# A nanobody at the surface of a cupin domain

The starting design was a nanobody (VHH) of 121 residues, modelled against a cupin domain-containing protein from Cryobacterium. It lay across several of the target's strands and neighbouring loops, using all three of its CDR loops and a little framework. All structures and outcomes described here were computed from predicted interfaces, and none was measured.

Target sequence: METSVGPTTFIPDIIDGTVVEPGRIHHTKVLSSPGVRVVVLTFEAGHILQEHNAPKVLLMQALAGRLLVSANGAVHELTPGALLRLDANVPHSVEAFEESRLMLTLIG

Starting nanobody: QVQLQESGGGLEQPGGSLRLSCATSGVTSNIYTVGWYRQAPGKQRELVATFVRGRYKYYADFVEGRFTISRDNAKNTVYLQMNGLRPEDTAVYYCHAKEKIRDTAGAREYWGQGTQVTVSS

Co-folded model of the target and the binder:
């Protein structure tokens, strides 16, 4: 994880350094700076992230793979190119259909 | 132990309808999804429709409003109502369930034996 100490932070490859962990969803801390945190969750096929919420606005994007996100009464499929925004404290759960990298951006 | 048994497949004409049934037994509170996949010859199994956490419904984009998933808890049965059938819906349809494994991210999967749906003129 890089804690930013200057006005800019550049990470040339977020996926490099992510790890597939059998039986667990691996959390890679990518960036932590005032008002913005970025974490990548790495899933094996079939992994389920049980219901969570975050005290911050959350953007969810797949960098790779395919996931279903259940939140606020709806189910959304995330593949590269899709974006889901959740207000703070919105409960959500996630299921991966294949090996996936889910980028979470927490704002606030 | 979760057991799944499909029925209701058959031969239909384009535009026709079928209702698939999945009798379930051994279902626990740890079931994350229960639904339907299909596999056409030479293709991978693909998700058609599923219940998520016993209450949310998901449909694949190719369904295009033609199929409806439902359940009858008194009969322990999950249904797939298939309307507006097309030749590309020809496949073996499988009932499928995922059971969340406690204290891991993993899940246990259960598959029925499958029921053939054939759509041809």
């Amino acid at each position: 994880m890089e804690t930013s100490v200057g006005p800019t932070t550049f990470i040339p490859d977020i996926i490099d350094g992510t790890v597939v962990e059998p039986g667990r969803i691996h959390h890679t801390k990518v960036l932590s700076s005032p008002g913005v945190r970025v974490v990548v969750l790495t899933f094996e096929a079939g992994h389920i992230l049980q219901e969570h919420n975050a005290p911050k606005v959350l953007l969810m994007q797949a960098l790779a793979g395919r996931l279903l996100v259940s939140a606020n009464g709806a189910v959304h499929e995330l593949t590269p190119g899709a974006l889901l925004r959740l207000d703070a404290n919105v409960p959500h759960s996630v299921e991966a259909f294949e090996e996936s990298r889910l980028m979470l951006t927490l704002i606030g | 132990q979760v057991q799944l048994q499909e029925s209701g497949g058959g031969l239909e004409q384009p535009g026709g309808s079928l209702r698939l049934s999945c009798a379930t037994s051994g279902v626990t509170s740890n079931i994350y999804t229960v639904g339907w996949y299909r596999q056409a010859p030479g293709k991978q199994r693909e998700l058609v429709a599923t219940f998520v956490r016993g209450r949310y419904k998901y449909y694949a984009d190719f369904v295009e409003g033609r199929f409806t998933i439902s359940r009858d808890n008194a009969k322990n049965t999950v249904y797939l109502q298939m309307n507006g059938l097309r030749p590309e819906d020809t496949a073996v349809y499988y009932c499928h369930a995922k059971e969340k494994i406690r204290d891991t991210a993993g899940a246990r999967e259960y598959w029925g034996q499958g029921t053939q749906v054939t759509v041809s003129s």

Residues are numbered sequentially along each chain, without an antibody scheme. In CDR1, Tyr32 rested on the target's Ile48 and Glu95 and hydrogen-bonded to its Ser93. CDR2 covered the target's Leu68, Gly73, Val75 and Glu77 and reached its Glu51. In CDR3, Lys98 formed a salt bridge with target Glu95, while Ala105 made backbone hydrogen bonds to target Gly23 and Ile48. From the framework, Leu47 met target Phe97, and Asp61 sat near the like charge of target Glu77.

Each variant carried one mutation and was compared with the parent sequence, meaning the best design up to that point.

## CDR3 and the CDR2 edge

The first variant changed isoleucine 101 to serine, at a CDR3 position with no consistent target contact. The substitution was predicted to reduce affinity greatly, and the nanobody could no longer be placed reliably. The contacts did not explain this, though isoleucine may have supported the loop's shape.

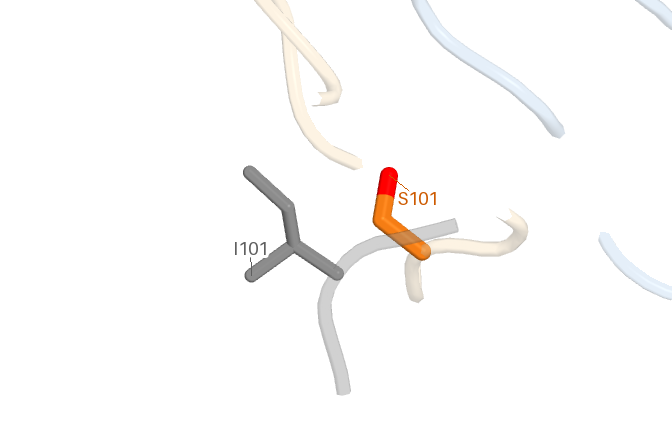
Isoleucine 101 to serine is laid onto the earlier design's pose, with the old side chain gray and the new one orange; target residues, blue in close-ups, are too distant to appear. Throughout, dashed lines are the polar contacts of just the one model drawn; a bond that most other predictions lack is treated as absent in the text.

In CDR2, tyrosine 56 to arginine replaced a ring that leaned on target Gly73. Against the parent sequence, this variant lost heavily on predicted affinity. No dependable binding pose emerged, perhaps because a long, positively charged side chain suited this spot poorly.

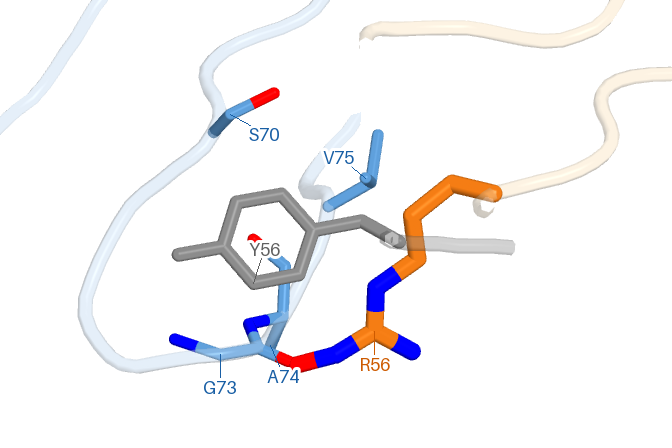
Tyrosine 56 to arginine is shown with target Ser70, Gly73, Ala74 and Val75.

Arginine 53 to asparagine altered the CDR2 residue that formed a salt bridge with target Glu51. With this mutation, the target was expected to be held more tightly, and the variant became the parent sequence. Asn53 only grazed target Glu51 and Ser93. An exposed salt bridge can cost as much in lost water and flexibility as it returns, which may have favored the compact, neutral residue.

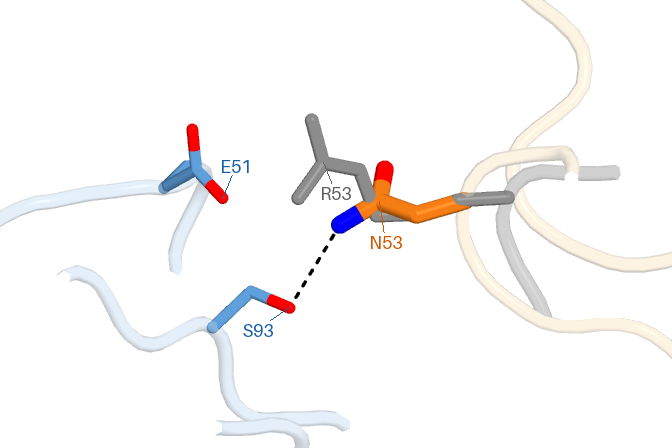
Arginine 53 to asparagine is shown with target Glu51 and Ser93.

## CDR1 and CDR2 along the strands

Threonine 33 to isoleucine changed a CDR1 residue in faint contact with target Glu95. The substitution sharply reduced predicted affinity and left the binding pose uncertain. A bulkier side chain with no hydroxyl was plausibly a poor neighbour for that carboxylate.

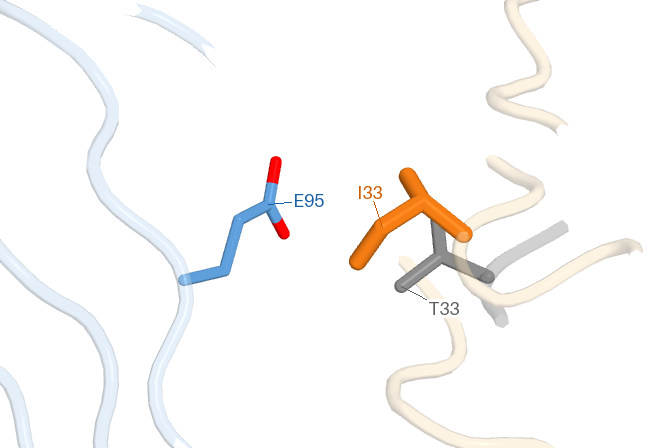
Threonine 33 to isoleucine is shown with target Glu95.

Next came tyrosine 56 to aspartate, where the ring now lay against target Ser70, Gly73 and Val75. This variant beat the parent sequence on computed affinity and was carried forward. Asp56 kept the Gly73 contact and hydrogen-bonded to Ser70, which the nanobody's Val52 now touched as well. A carboxylate readily accepts a hydrogen bond from serine, and that pairing probably helped.

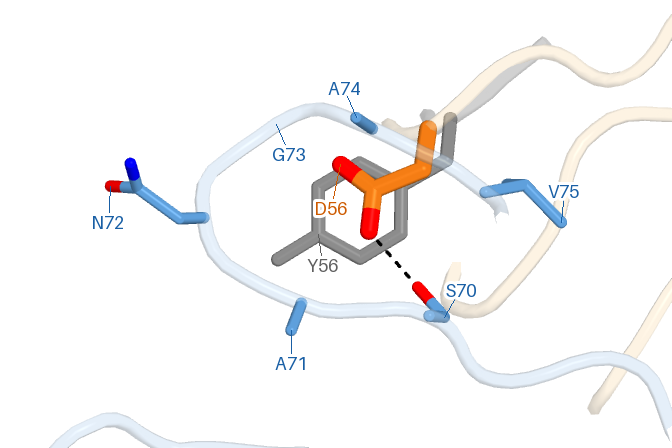
Tyrosine 56 to aspartate is shown with the target stretch from Ser70 to Val75.

Aspartate 56 to glutamate lengthened the side chain that met target Ser70 and Gly73. The target was predicted to be held about equally tightly, so aspartate stayed. Glu56 preserved both interactions and also reached target Ala74 and Val75, suggesting that the acidic group mattered more than the added surface.

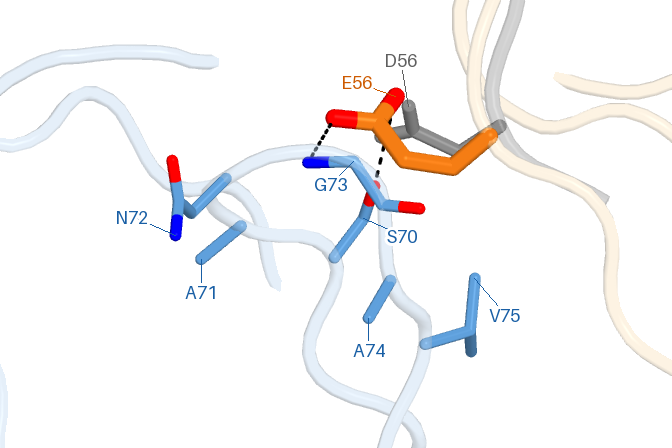
Aspartate 56 to glutamate is shown with target residues Ser70 through Val75.

Tyrosine 32 to proline removed the CDR1 ring that covered target Ile48, Ser93 and Glu95 and hydrogen-bonded to Ser93. The substitution was roughly neutral for predicted affinity and was not kept. Pro32 only brushed Ile48 and Glu95, and its neighbours rearranged. The nanobody's Thr33 gained a hydrogen bond to target Glu95, Val52 moved from target Ser70 to Glu95, and Asp56 left target Gly73. Asn53, by then hydrogen-bonded to target Ser93, switched to Glu51. The gains may have offset the losses.

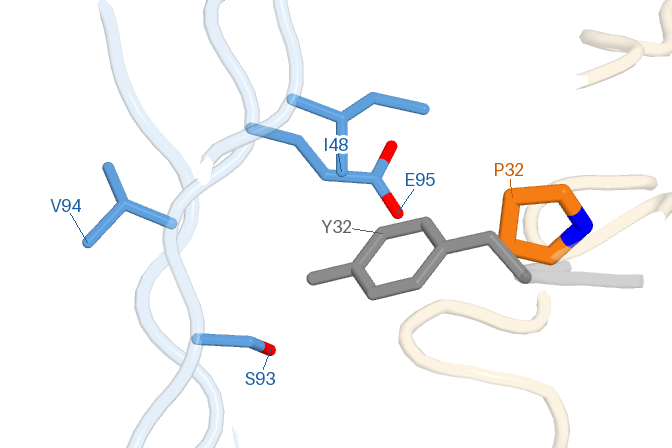
Tyrosine 32 to proline is shown with target Ile48, Ser93, Val94 and Glu95.

## Around target Ile48 and Ser70

In CDR3, alanine 105 to proline changed a residue nestled against target Arg24, Ile25 and His47, with backbone hydrogen bonds to Gly23 and Ile48. The variant won on predicted affinity and became the parent sequence. Proline has no backbone amide hydrogen, and the Gly23 bond gave way to simple contact while the other interactions remained. Its ring probably held the loop in a shape that already fitted.

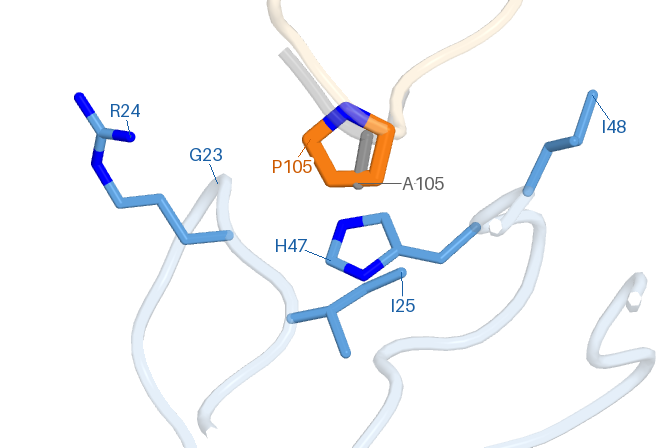
Alanine 105 to proline is shown with target Gly23, Arg24, Ile25, His47 and Ile48.

Tyrosine 32 to tryptophan enlarged the ring lying over target Ile48, Ser93 and Glu95. With it, the modelled hold on the target was far weaker. Trp32 still touched Ile48 and Ser93, but its hydrogen bond went to Glu95 instead of Ser93. The nanobody's Val52 lost target Ser70, and Asn53 lost its bond to target Ser93, so the larger ring may have displaced CDR2.

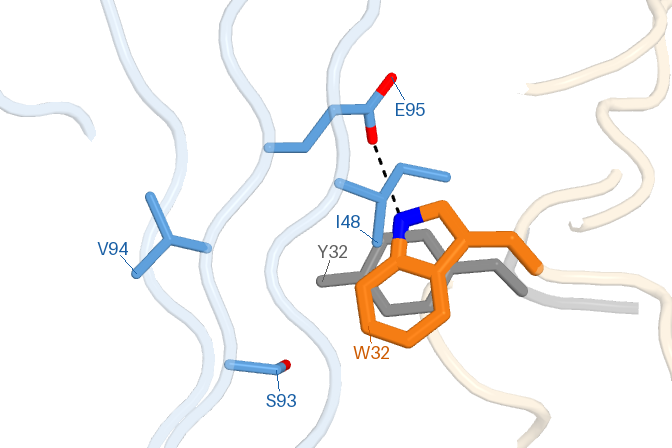
Tyrosine 32 to tryptophan is shown with target Ile48, Ser93, Val94 and Glu95.

Aspartate 56 to tyrosine restored the original residue in place of the acid that bonded to target Ser70 and touched Gly73. The substitution reduced computed affinity. The ring settled against target Ser70, Gly73 and Val75 without the hydrogen bond, and the nanobody's Val52 lost its Ser70 contact. This mirrored the earlier exchange and again suggested that Ser70 favored an acidic partner.

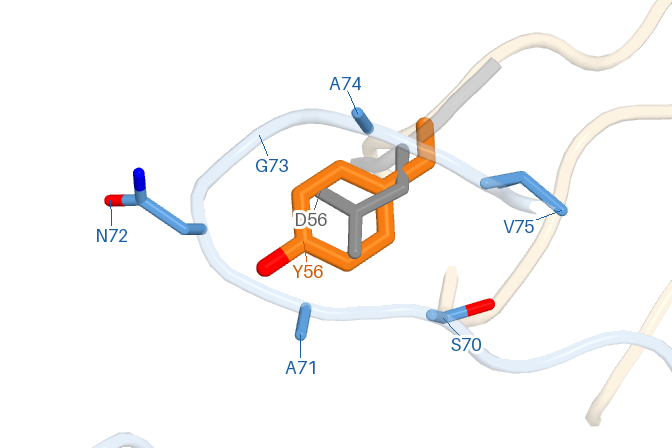
Aspartate 56 to tyrosine is shown with target residues Ser70 through Val75.

Proline 105 to phenylalanine put an aromatic side chain where proline met target Gly23, Arg24, Ile25 and His47. Against the parent sequence, the variant lost on predicted affinity. Phe105 kept most of those contacts and the backbone bond to target Ile48, but no longer touched Gly23. Its bulk apparently did not make up for proline's rigidity.

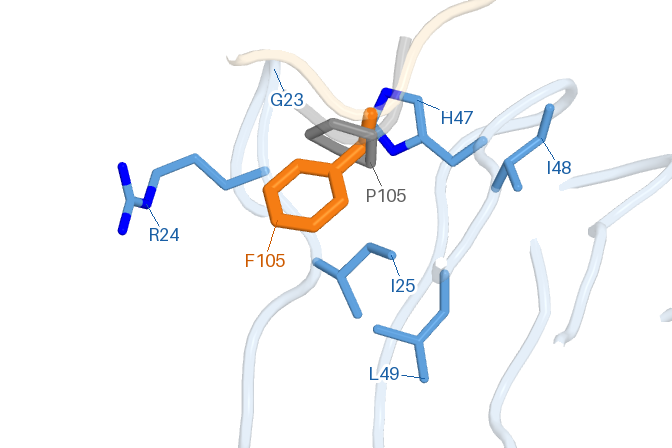
Proline 105 to phenylalanine is shown with target Gly23 to Ile25 and His47 to Leu49.

Next door, glycine 106 to alanine added a methyl group to a residue that skimmed target His47. The target was expected to be held about as tightly as before, and glycine stayed. Ala106 made the same marginal contact, so the methyl seemed to offer little.

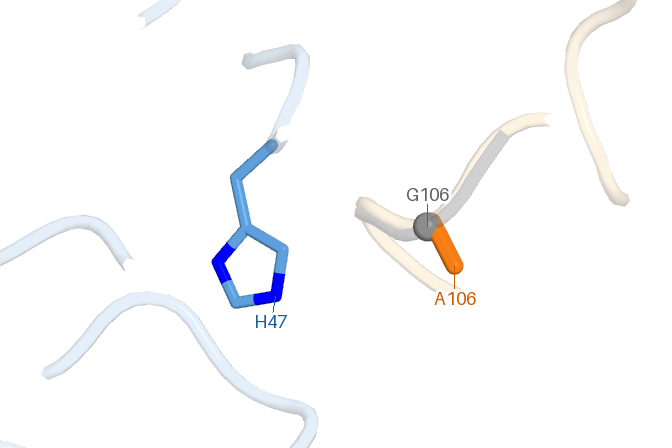
Glycine 106 to alanine is shown with target His47.

## The three loops and their target partners

Tyrosine 32 to glycine removed the whole side chain facing target Ile48, Ser93 and Glu95. The substitution greatly reduced predicted affinity, and no reliable pose was found. Proline had also given up the aromatic ring, but it restrains the backbone, whereas glycine probably left CDR1 with neither contact nor stiffness.

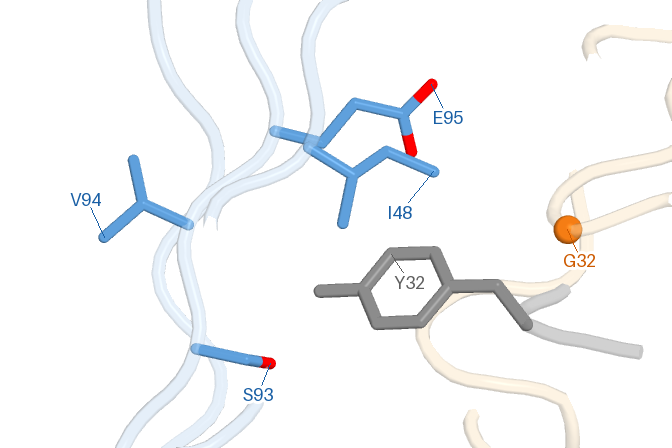
Tyrosine 32 to glycine is shown with target Ile48, Ser93, Val94 and Glu95.

Aspartate 56 to proline replaced the CDR2 partner of target Ser70 and Gly73. This variant fell far behind the parent sequence on computed affinity, and its placement was uncertain. Proline could not supply the side-chain hydrogen bond and may also have distorted the loop.

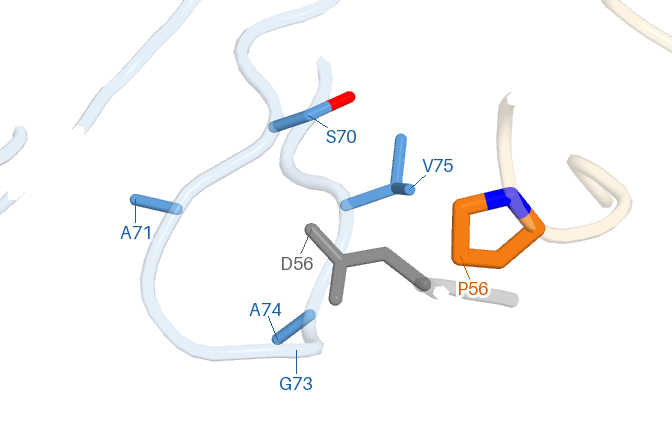
Aspartate 56 to proline is shown with target Ser70, Ala71, Gly73, Ala74 and Val75.

Tyrosine 32 to asparagine put a small amide where the ring met target Ile48, Ser93 and Glu95. The target was predicted to be held far more weakly. Asn32 touched Ile48 and hydrogen-bonded to Glu95. Elsewhere in the nanobody, Thr33 also bonded to Glu95 and Lys100 reached Ile48, but Val52, Asn53 and Asp56 lost their respective links to target Ser70, Ser93 and Gly73. The proline variant had tolerated those same losses, so contacts alone did not explain the outcome.

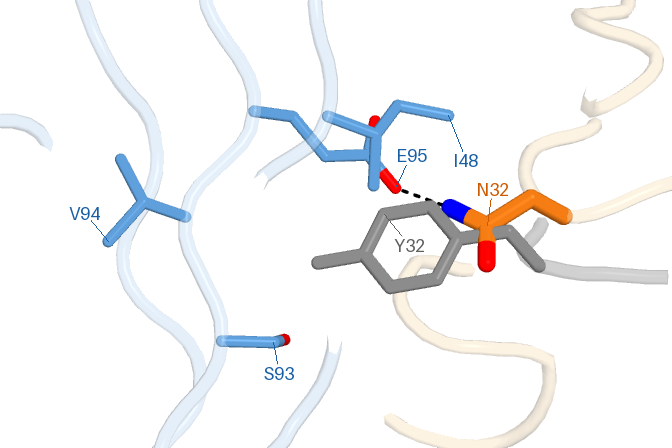
Tyrosine 32 to asparagine is shown with target Ile48, Ser93, Val94 and Glu95.

Proline 105 to serine exchanged the ring beside target Gly23, Arg24, Ile25 and His47 for a small polar group. The substitution cut modelled affinity steeply. Ser105 regained the backbone bond to Gly23 and added a hydrogen bond to the backbone of Ile25, while the nanobody's Lys98 lost its bond to the backbone of target Gly46. The new bonds were probably worth less than a well-restrained loop.

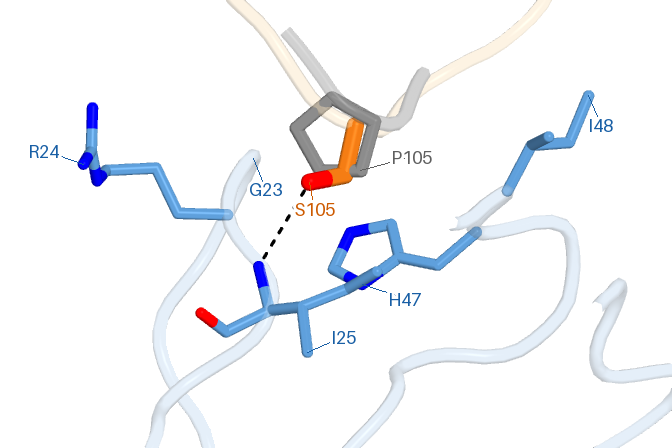
Proline 105 to serine is shown with target Gly23, Arg24, Ile25, His47 and Ile48.

## Near target Glu51, Gly46 and Ser93

Arginine 55 to tyrosine changed a CDR2 residue that, in this parent sequence, formed a salt bridge with target Glu51. The variant lost by a wide margin on predicted affinity and had no trustworthy pose. With the nanobody's Arg53 already gone, Arg55 may have become an important charge partner for Glu51.

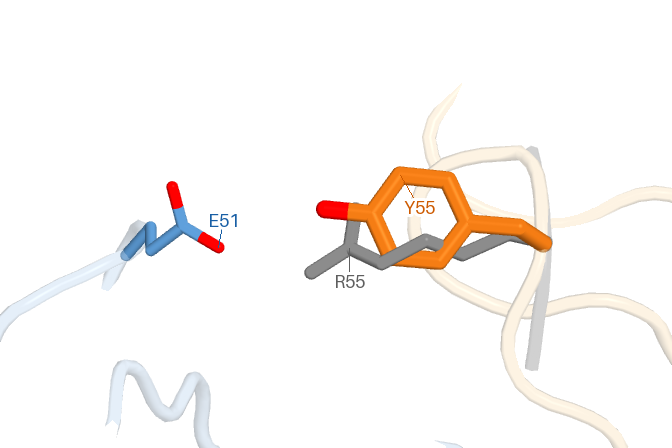
Arginine 55 to tyrosine is shown with target Glu51.

Alanine 107 to glycine trimmed a CDR3 residue in light contact with target Gly46 and Ile48. With this mutation, the target was expected to be held more tightly, and it was carried forward. Gly107 made no lasting contact itself, but the nanobody's Lys98 shifted its packing from target Glu95 to Ile48 while keeping the salt bridge. Losing the methyl may have let the loop settle more comfortably.

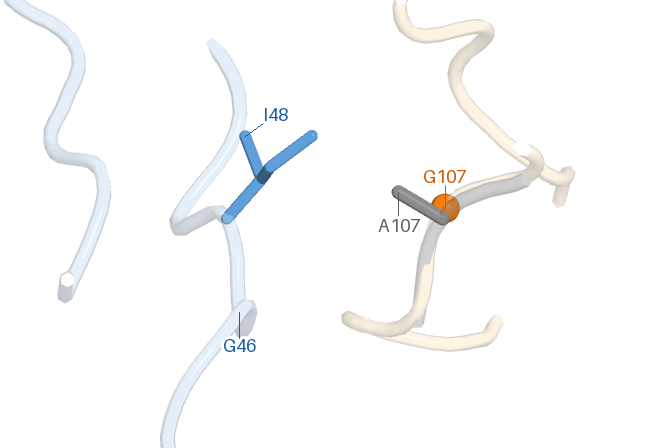
Alanine 107 to glycine is shown with target Gly46 and Ile48.

Tyrosine 32 to tryptophan was then tried in this new parent sequence, where tyrosine still covered target Ile48, Ser93 and Glu95. The substitution again reduced predicted affinity greatly. Trp32 hydrogen-bonded to Glu95, and the nanobody's Val52 and Asn53 once more lost their links to target Ser70 and Ser93, consistent with the larger ring disturbing CDR2.

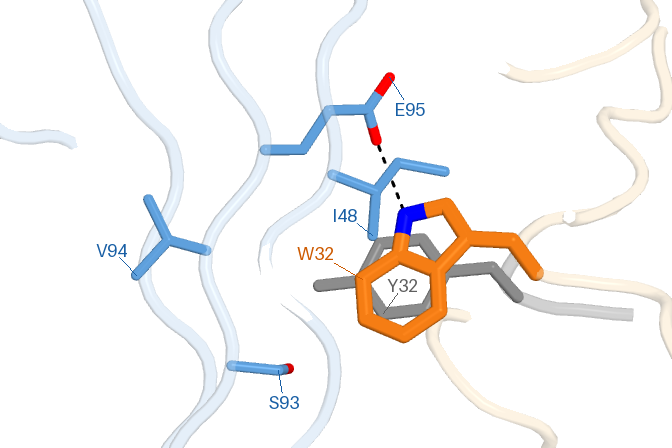
Tyrosine 32 to tryptophan is shown beside target Ile48, Ser93, Val94 and Glu95.

## The whole interface

The best design combined arginine 53 to asparagine, tyrosine 56 to aspartate, alanine 105 to proline and alanine 107 to glycine. Its predicted affinity was far better than that of the starting design, and its interface was modelled with confidence.

Final nanobody: QVQLQESGGGLEQPGGSLRLSCATSGVTSNIYTVGWYRQAPGKQRELVATFVNGRDKYYADFVEGRFTISRDNAKNTVYLQMNGLRPEDTAVYYCHAKEKIRDTPGGREYWGQGTQVTVSS

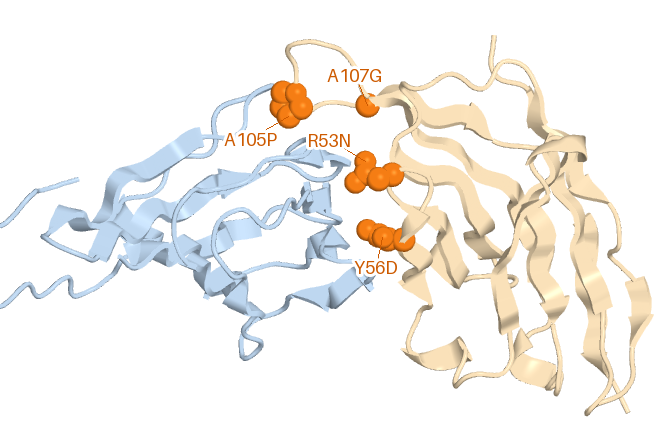
The final complex is shown with the target pale blue, the nanobody pale orange and the side chains that differ from the start as orange spheres.

Against this target, the predictions favored tyrosine at nanobody position 32, lying over target Ile48 and Glu95 and bonding to Ser93. Proline tied with it, while tryptophan, asparagine and glycine fared far worse. In CDR2, they favored asparagine over arginine at 53, arginine at 55 to pair with target Glu51, and either acidic residue at 56 to bond with target Ser70. Tyrosine did less well at 56, and arginine and proline much less well.

In CDR3, the predictions favored a compact, rigid proline at 105 against target Gly23 to Ile25 and His47, together with glycine at 107 and with Lys98 still paired to target Glu95. Position 106 accepted glycine or alanine. They argued against serine or phenylalanine at 105, isoleucine at 33, tyrosine at 55 and serine at 101, even though that last position began with no consistent contact. Extra bulk or hydrogen bonds alone did not ensure better predicted binding, and the favored residues seemed to be those that kept all three loops seated together.